# Mutations of an antibody Fv against the tail tube terminator protein

The target was the tail tube terminator protein: MNYRTSIADALVERLKKDMDGSNPTEFFTNMYGNVSRQTYSFEQINEFPYIAVHVGTETGNYLPSAQQWVYLEIPILIYDKEKDDINMQLEKLIADVKTSIDTGGNLQYTIMKPDGSTIDSEATDMQITSVSTDEGILSPFGFAQVNVTVRYMPLRRALDR

The starting Fv, with heavy (HC) and light (LC) chains each numbered sequentially, was: VH: QVQLQQSGPRLVRPSQTLSLTCAISGDSVDNEYSEWSWIRQSPSRGLEWLGRTFLYKKWYNDYAVSVKSRITVNPDTSRNQFTLQLNSVTPEDTALYYCARTAFITEYDEEHYWGQGTLVTVSS VL: QSALTQPASVSGSPGQSITISCTGTSSNIGNGFYVTWYQQHPDKAPKVLLYYNSSRSSGVSSRFSGSKSGNTASLTISGLQAEDQADYHCSSFTESNQEVFGGGTKLTVL

Co-folded model of the target and the binder:
């Protein structure tokens, strides 16, 4: 089961769709589809802005009947370059990411079982837990991080026999 | 192959206790992969989960809020069966009662098996 | 009252696609609990059709598919056939480990 990357991929697709320039009443910026799970250094980034969606730490709460809530941290890394006012540009990107998380509702995702069959599910209770920036130190480059926590329910697990 | 065979009276008077038994073959009631439930069906309420019993390190019972003051579900490991007791019945408890294995938990599948059903009428 | 709301009946002609809805609340389906779908022919016990929202039980045709968004799950039957005429039920869970059912939907194939 590939919950972590399937959830991250679903968030990549949400950010691509929301931040595509098609809704200027709600979003300031356009990513031009430049969102992925891939980590790059600034030197490796060909097109700015760029967003990387990572998978981080997870914790879990067991429920009766072998059910479990898993809380997954998803760091969203924002990279940009702007000679005139990189700090303002980062704040626009941060605002758009926050709008996408806060207004997009539950995150629909699909997991693939080892036999190739699929299960459609959703990640719930999405929360922004922190935001940080490079505070202008990297000018004309800029870096920000938006940490998001999501909750998902894995399939019930068999006990060892 | 898992099979569930139900038994018990089909007519119960109001205020009495409804008691049904579900005998299990092809699995064990104390199998920690399995959960054992009672579910009833009536035209007015459709399917209604009543409660379950299962062993996971210790025995657990979960009961539907609507009946939890009146219901007991008991496993019997020596006879490989589980029972339903529903106290203080009224005509609104008239239904087709099923026992079922409603969870056999594997990473890839859930298998459900249902008994044949017992139509219980609560009437004077 | 059923905890999950289904239409009482739906109908379709052979070859058509139909969809049956199952609407819960933020305490069950909307809280992220999985949905199970059952098919029940007359005078028979229900049998599991889909579990975990969209995973088909062994032997179930790919004409049956499921989805879930927010408080609502949907069962879709494509290429409707006469033998699909049955009652269809949905179920889910709550955090208090309650199993909850829909009221059932009678599908008529015209």
């Amino acid at each position: 089961m590939n919950y972590r990357t399937s959830i991250a991929d679903a968030l990549v697709e949400r950010l691509k769709k929301d931040m595509d320039g098609s809704n200027p009443t709600e979003f300031f910026t356009n990513m031009y589809g430049n969102v992925s799970r891939q980590t790059y250094s600034f030197e490796q980034i060909n097109e700015f802005p760029y967003i990387a969606v990572h998978v981080g730490t997870e914790t879990g709460n067991y429920l009766p009947s072998a059910q479990q809530w898993v809380y997954l941290e998803i760091p969203i890394l924002i990279y940009d370059k702007e000679k005139d006012d990189i700090n303002m540009q980062l704040e626009k990107l941060i605002a758009d990411v926050k709008t996408s998380i806060d207004t997009g509702g539950n995150l629909q995702y699909t997991i693939m079982k080892p036999d190739g069959s699929t299960i459609d599910s959703e990640a719930t209770d999405m929360q922004i837990t922190s935001v940080s920036t490079d505070e202008g130190i990297l000018s004309p480059f800029g870096f920000a991080q938006v940490n998001v926590t999501v909750r998902y329910m894995p399939l019930r697990r068999a006990l060892d026999r | 192959q898992v099979q569930l065979q139900q038994s018990g009276p089909r007519l119960v008077r109001p205020s009495q206790t409804l008691s049904l038994t579900c005998a299990i073959s092809g699995d064990s009631v104390d199998n920690e992969y399995s959960e054992w439930s009672w579910i009833r069906q009536s035209p007015s309420r459709g399917l209604e989960w009543l409660g379950r019993t299962f062993l996971y390190k210790k025995w657990y019972n979960d009961y539907a809020v609507s009946v939890k003051s009146r219901i007991t579900v008991n496993p019997d490991t020596s006879r490989n069966q589980f029972t339903l007791q529903l106290n203080s019945v009224t005509p609104e408890d008239t239904a087709l009662y099923y026992c079922a294995r409603t969870a056999f938990i594997t990473e890839y599948d859930e298998e459900h098996y249902w008994g044949q059903g017992t139509l219980v009428t609560v009437s004077s | 009252q059923s905890a999950l709301t289904q239409p009482a009946s739906v109908s379709g002609s052979p070859g058509q696609s139909i969809t049956i809805s199952c609407t819960g609340t933020s305490s069950n389906i909307g809280n992220g609990f999985y949905v199970t779908w059952y098919q029940q022919h007359p005078d028979k016990a229900p049998k599991v059709l889909l579990y975990y929202n969209s995973s088909r039980s062994s032997g179930v045709s790919s004409r049956f598919s499921g989805s879930k968004s927010g408080n609502t799950a949907s069962l879709t039957i494509s290429g409707l056939q006469a033998e699909d005429q049955a009652d269809y039920h949905c179920s889910s869970f709550t955090e208090s480990n309650q199993e909850v059912f829909g009221g059932g939907t009678k599908l008529t194939v015209l």

All structures and effects on binding were computed rather than measured, each outcome reflecting a structure prediction model's assessment of the interface.

## 1. LC S54->T

With LC S54->T, the modelled interface deteriorated relative to the starting design. The serine had hydrogen bonded to the backbone of target D120. Threonine retains a hydroxyl and adds a methyl group, but the variant could not be placed reliably, leaving the cause unclear.

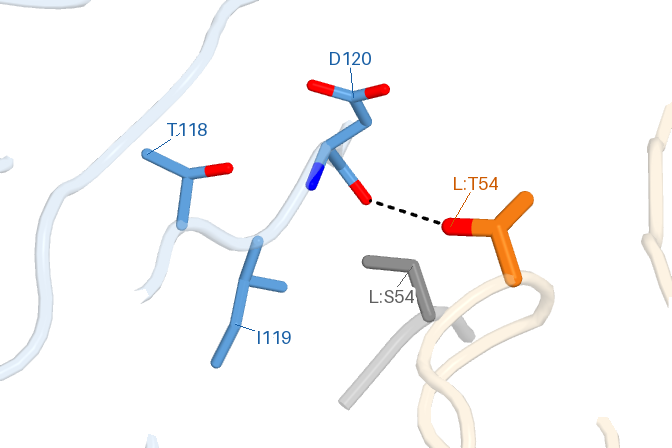
LC S54->T, with the old side chain in gray, the new one in orange and target T118, I119 and D120 in blue. Each close-up shows one of several predicted models, with close polar atoms joined by dashes; some don't hold up in repeat predictions, and the text doesn't count them.

## 2. HC Y108->F and LC N31->V

Together, HC Y108->F and LC N31->V were predicted to destabilize the complex. HC Y108 had rested against target M1, K113 and P114, while LC N31 had hydrogen bonded to target R151 through both backbone and side chain. Each mutation removed a polar group, but without a dependable pose neither could be singled out.

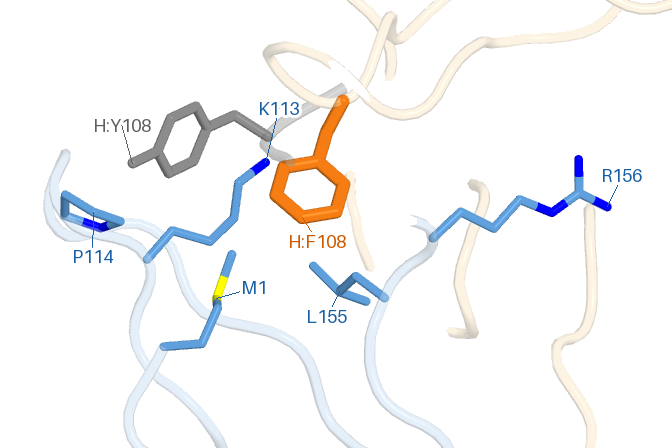
HC Y108->F, superposed on the earlier pose, with target M1, K113, P114, L155 and R156.

## 3. HC T106->I and LC S54->F

A variant carrying HC T106->I and LC S54->F was less likely to bind, by the model, so the starting design remained the running best. HC T106 had only grazed target R156 and A158, and LC S54 had bonded to the target D120 backbone. Hydrophobic replacements may have suited these polar surroundings poorly, although their contacts could not be determined.

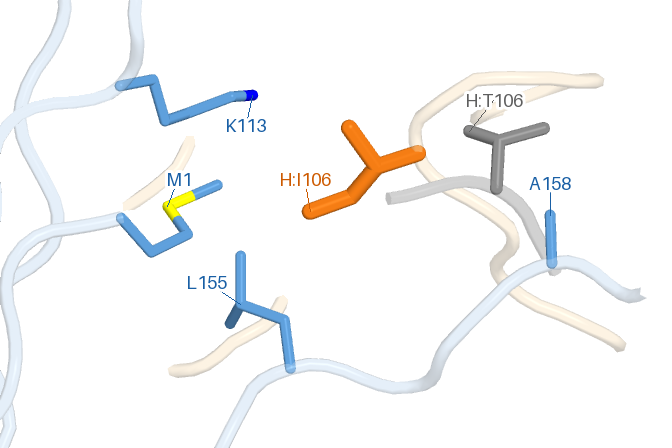
HC T106->I, laid over the earlier pose, beside target M1, K113, L155 and A158.

## 4. HC F54->Y and HC T106->N

HC F54->Y and HC T106->N greatly improved the modelled interface, and both were carried forward in the new running best. Where phenylalanine had scarcely reached target S65, tyrosine packed against it and hydrogen bonded to its backbone, plausibly through the added hydroxyl.

HC N106 made no consistent target contact, but its CDR-H3 neighbours changed roles. HC F104 settled against target R156 and A158, and HC D109 formed a salt bridge with target K113, while HC I105 left target R156 and R157. Outside that loop, HC Y33 lost its bond to the target L159 backbone. The gain could have come from the new tyrosine, a rearranged loop or both.

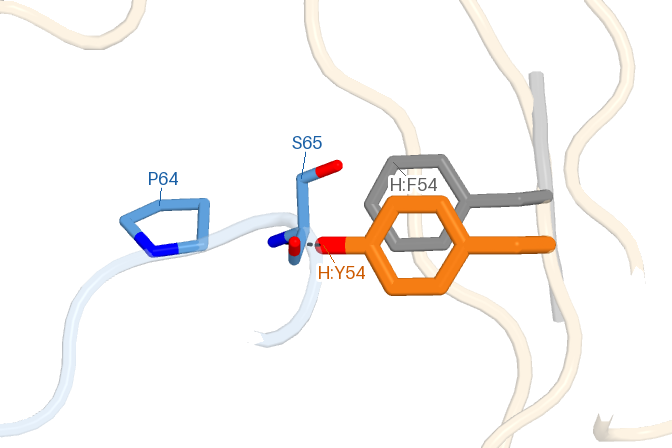
HC F54->Y beside target P64 and S65.

## 5. LC N31->F and LC Y52->S

Combining LC N31->F with LC Y52->S was predicted to destabilize the complex severely. LC Y52 had lain against target I119, L155 and R156 and bonded to the R156 backbone, a span too great for serine. Phenylalanine, in turn, could not reproduce the side-chain bond from LC N31 to target R151. Either loss might explain why no convincing pose emerged.

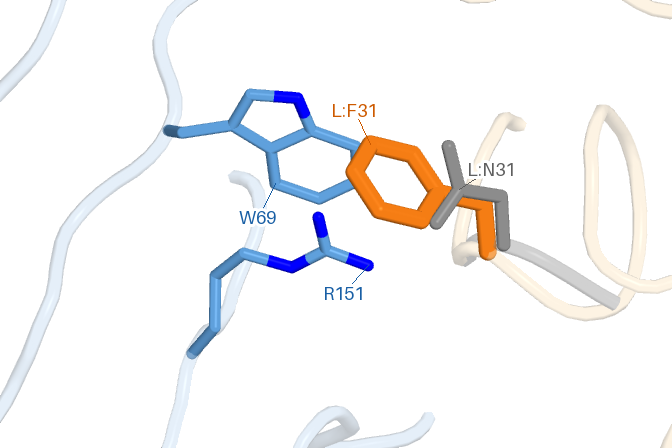
LC N31->F, superposed on the earlier pose, with target W69 and R151.

## 6. LC F33->M

LC F33->M made binding less likely, by the model. Methionine preserved the packing against target W69 and M153 but no longer reached L63. Elsewhere, packing on target Q67, R156 and A158 was reduced, while hydrogen bonds appeared to target N2, S65 and N106. A flat, rigid ring probably fitted this hydrophobic patch better than a flexible chain.

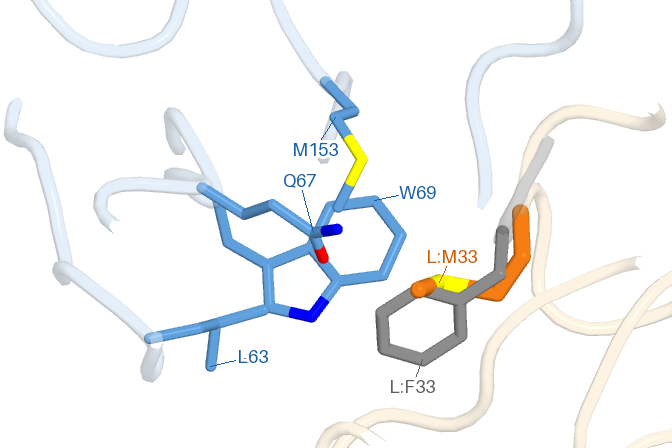
LC F33->M among target L63, Q67, W69 and M153.

## 7. LC F33->E and LC Y34->G

After LC F33->E and LC Y34->G, the modelled interface deteriorated sharply, and the binder's position became uncertain. The two rings had covered target L63, W69, M153 and L155, with LC Y34 also hydrogen bonding to target S121 and the M153 backbone. A carboxylate and a residue without a side chain were presumably poor partners for this largely nonpolar surface.

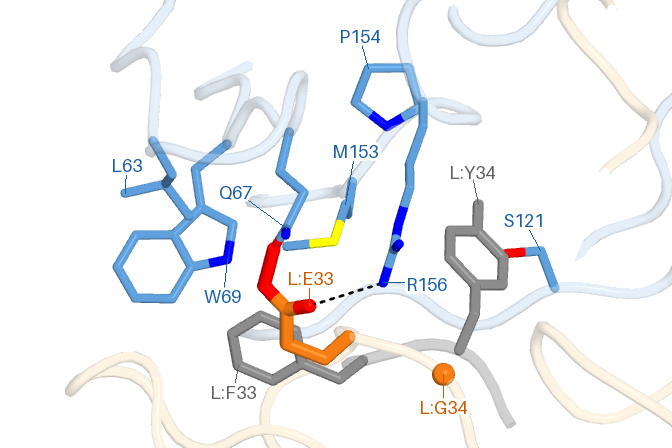
LC F33->E and LC Y34->G with target L63, Q67, W69, S121, M153, P154 and R156.

## 8. LC S54->T

LC S54->T, now made on the design from step 4, left the modelled interface about as good as before and was not retained. Threonine kept the bond to the target D120 backbone and added packing there. At target E122, a salt bridge from LC K68 replaced a backbone bond from LC G70, while LC Y52 stopped packing against target R156. The contrast with step 1 suggested that tolerance of this mutation depended on the rest of the interface.

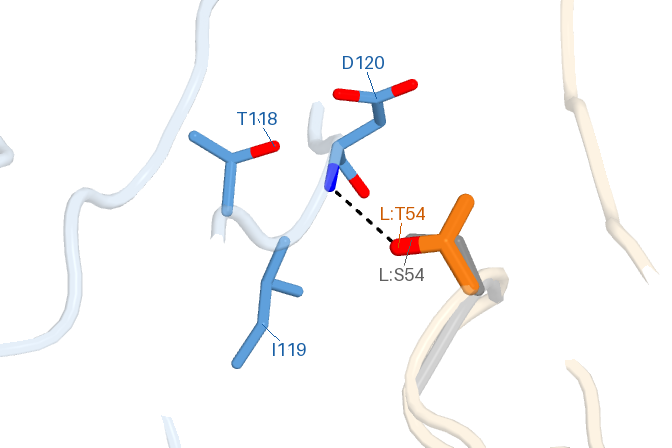
LC S54->T next to target T118, I119 and D120.

## 9. HC F104->D

The mutation HC F104->D was predicted to destabilize the complex. Phenylalanine had lain along target R156, R157 and A158, whereas aspartate found no lasting partner despite the nearby positive charges. HC I105 gained a backbone bond to target A158, but other contacts with target K113, E122 and R156 disappeared. Arginine offers an aliphatic stem and a flat face as well as a charge, and packing seemed to matter more at this position.

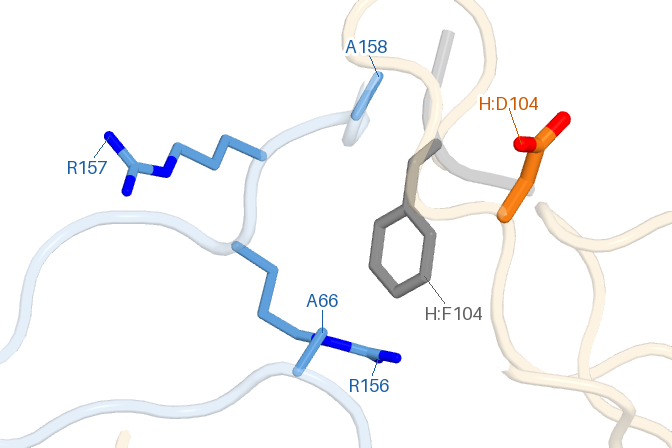
HC F104->D with target A66, R156, R157 and A158.

## 10. LC E95->W

With LC E95->W, the model judged binding less likely. Glutamate had formed a hydrogen bond to target W69 and a salt bridge with R151, whereas tryptophan merely brushed R151. The salt bridge from HC E110 to target R156 also disappeared, although another formed between HC E32 and target R161. Added bulk apparently could not replace the acidic side chain's polar contacts.

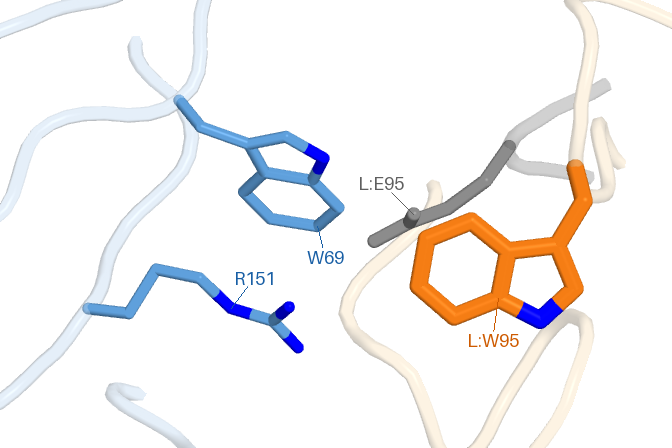
LC E95->W beside target W69 and R151.

## 11. HC Y56->W and HC T102->E

HC Y56->W with HC T102->E caused a large deterioration in the modelled interface. The original residues had made only glancing contact with target R161 and R156, respectively, and the variant gave no trustworthy pose. These contacts did not explain so large an effect.

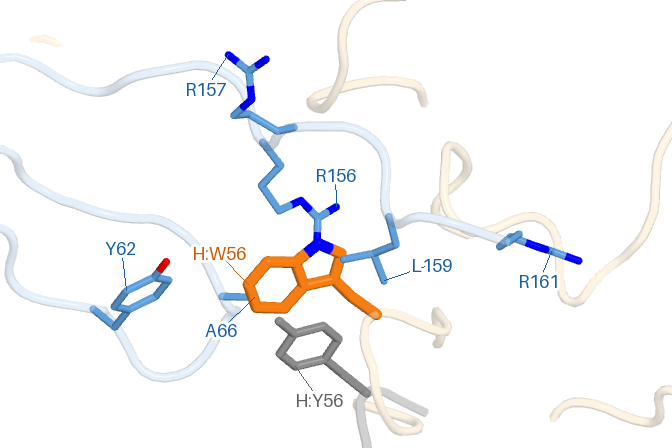
HC Y56->W with target Y62, A66, R156, R157, L159 and R161.

## 12. HC Y33->D and LC N31->E

Introducing HC Y33->D and LC N31->E made the Fv far less likely to bind, by the model. The first removed a ring that had packed against target A158, L159 and R161, and the second replaced an amide bonded to target R151. No reliable placement resulted, suggesting that a nearby target arginine was not enough to make an acidic residue favorable.

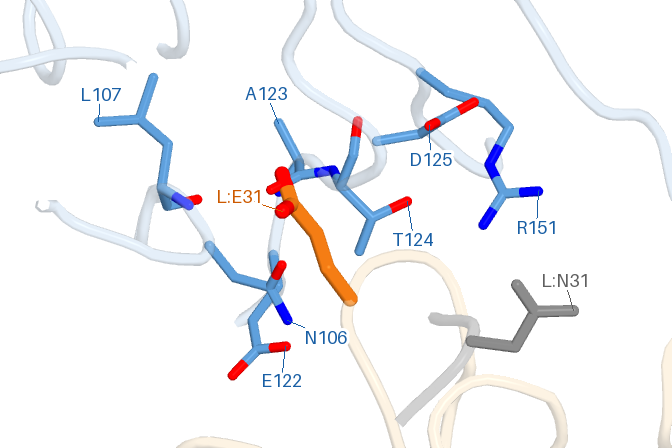
LC N31->E, laid over the earlier pose, with target N106, L107, E122, A123, T124, D125 and R151.

## 13. LC N31->G

LC N31->G was predicted to stabilize the complex and joined the step 4 mutations in the running best. The hydrogen bonds to target R151 gave way to bonds from the glycine backbone to target W69 and T124. New packing arose between HC Y56 and target P64, LC Y34 and target S121, and LC E95 and target W69. Glycine's small size and flexibility may have let CDR-L1 sit closer.

Meanwhile, HC Y33 left target A158, HC Y54 lost its bond to target S65, and LC F33 left target L63. Those contacts therefore appeared dispensable, at least in this arrangement.

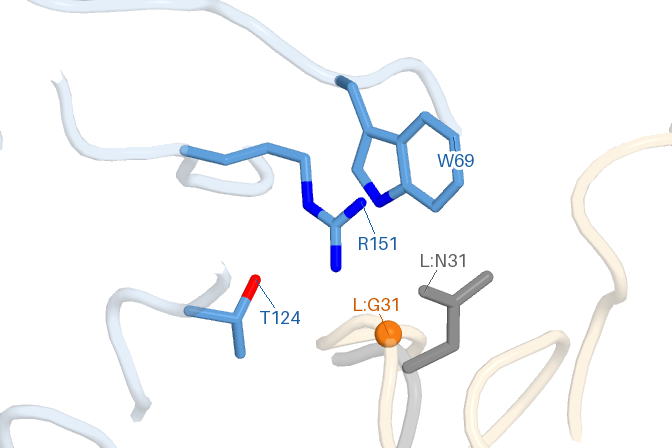
LC N31->G beside target W69, T124 and R151.

## 14. LC G32->I and LC F33->Q

Under LC G32->I and LC F33->Q, the modelled interface deteriorated greatly and lacked a well-defined pose. LC G32 had lightly touched target T124 and M153, while LC F33 had packed against target Q67, W69 and M153. Isoleucine may have crowded the loop, and loss of the ring had already been unfavorable in step 6.

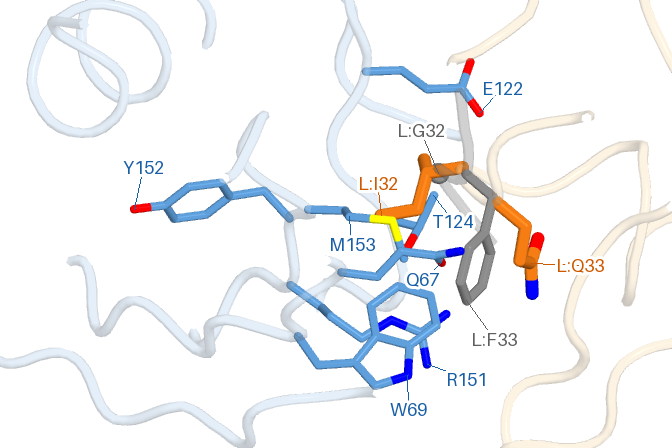
LC G32->I and LC F33->Q with target Q67, W69, E122, T124, R151, Y152 and M153.

## 15. LC Y34->V and LC Y52->W

The pair LC Y34->V and LC Y52->W was predicted to be strongly destabilizing. LC Y34 had packed against target Q67, S121, M153 and L155, hydrogen bonding to the first three. LC Y52 had covered target I119 and L155 and bonded to the R156 backbone. The new contacts were unresolved, but neither replacement offered tyrosine's combination of ring and hydroxyl.

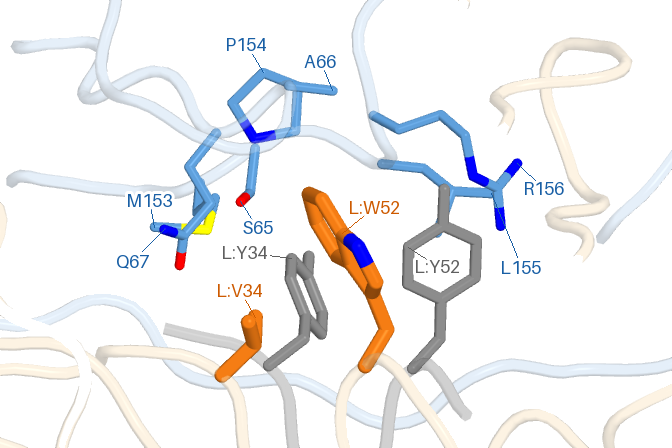
LC Y34->V and LC Y52->W with target S65, A66, Q67, M153, P154, L155 and R156.

## 16. LC G32->R and LC F93->Y

LC G32->R and LC F93->Y left the Fv much less likely to bind, by the model, with no credible pose. LC G32 had skirted target T124 and M153, and LC F93 had rested on target Q67 and R156. Arginine might have been too bulky or repelled by target R151, though the added hydroxyl at LC 93 could also have been responsible.

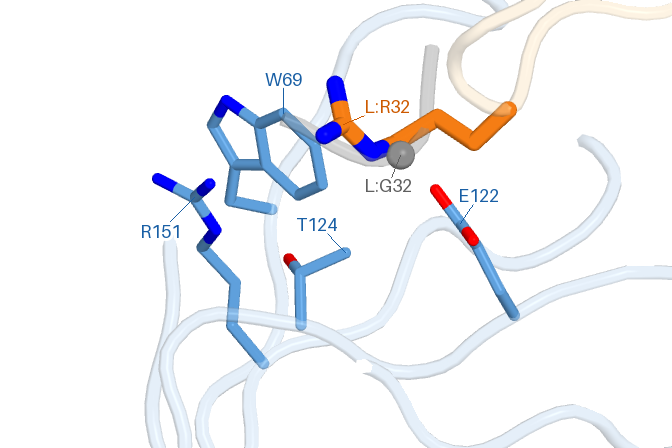
LC G32->R near target W69, E122, T124 and R151.

## The best design and what the predictions favored

The best design came from step 13, carried HC F54->Y, HC T106->N and LC N31->G, and had a confidently modelled interface far better than the starting one.

Its sequence was: VH: QVQLQQSGPRLVRPSQTLSLTCAISGDSVDNEYSEWSWIRQSPSRGLEWLGRTYLYKKWYNDYAVSVKSRITVNPDTSRNQFTLQLNSVTPEDTALYYCARTAFINEYDEEHYWGQGTLVTVSS VL: QSALTQPASVSGSPGQSITISCTGTSSNIGGGFYVTWYQQHPDKAPKVLLYYNSSRSSGVSSRFSGSKSGNTASLTISGLQAEDQADYHCSSFTESNQEVFGGGTKLTVL

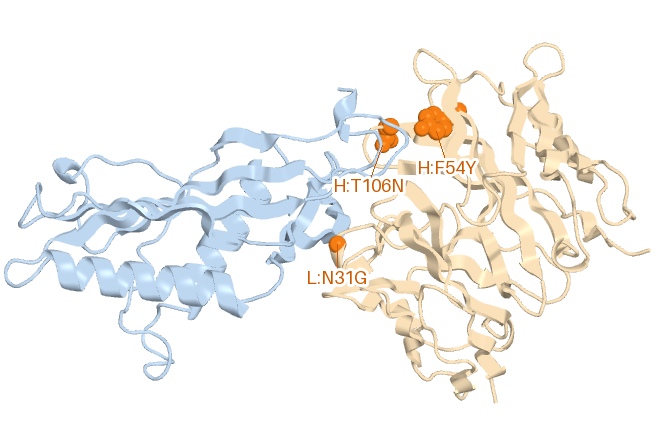
The final complex, with the target in pale blue, the binder in pale orange and side chains differing from the start as orange spheres.

The predictions favored aromatic residues over the target surface formed by Q67, W69, I119, M153 and L155: phenylalanine at LC 33 and, on evidence from paired mutations only, hydrogen-bonding tyrosines at LC 34 and 52 and phenylalanine at LC 93. Beside them, glycine was preferred at LC 31, and possibly at LC 32. Glutamate fared better than tryptophan at LC 95.

On the heavy chain, the favored design packed F104 against target R156 and R157, Y54 against target S65, and Y108 around target K113 and P114. HC E35, E107, D109 and E110 formed salt bridges with target K113, R156 and R161, although none was tested by mutation. The predictions argued against trading interface rings for small or acidic residues, even near target arginines, and more tentatively against adding bulk at LC 31 and 32.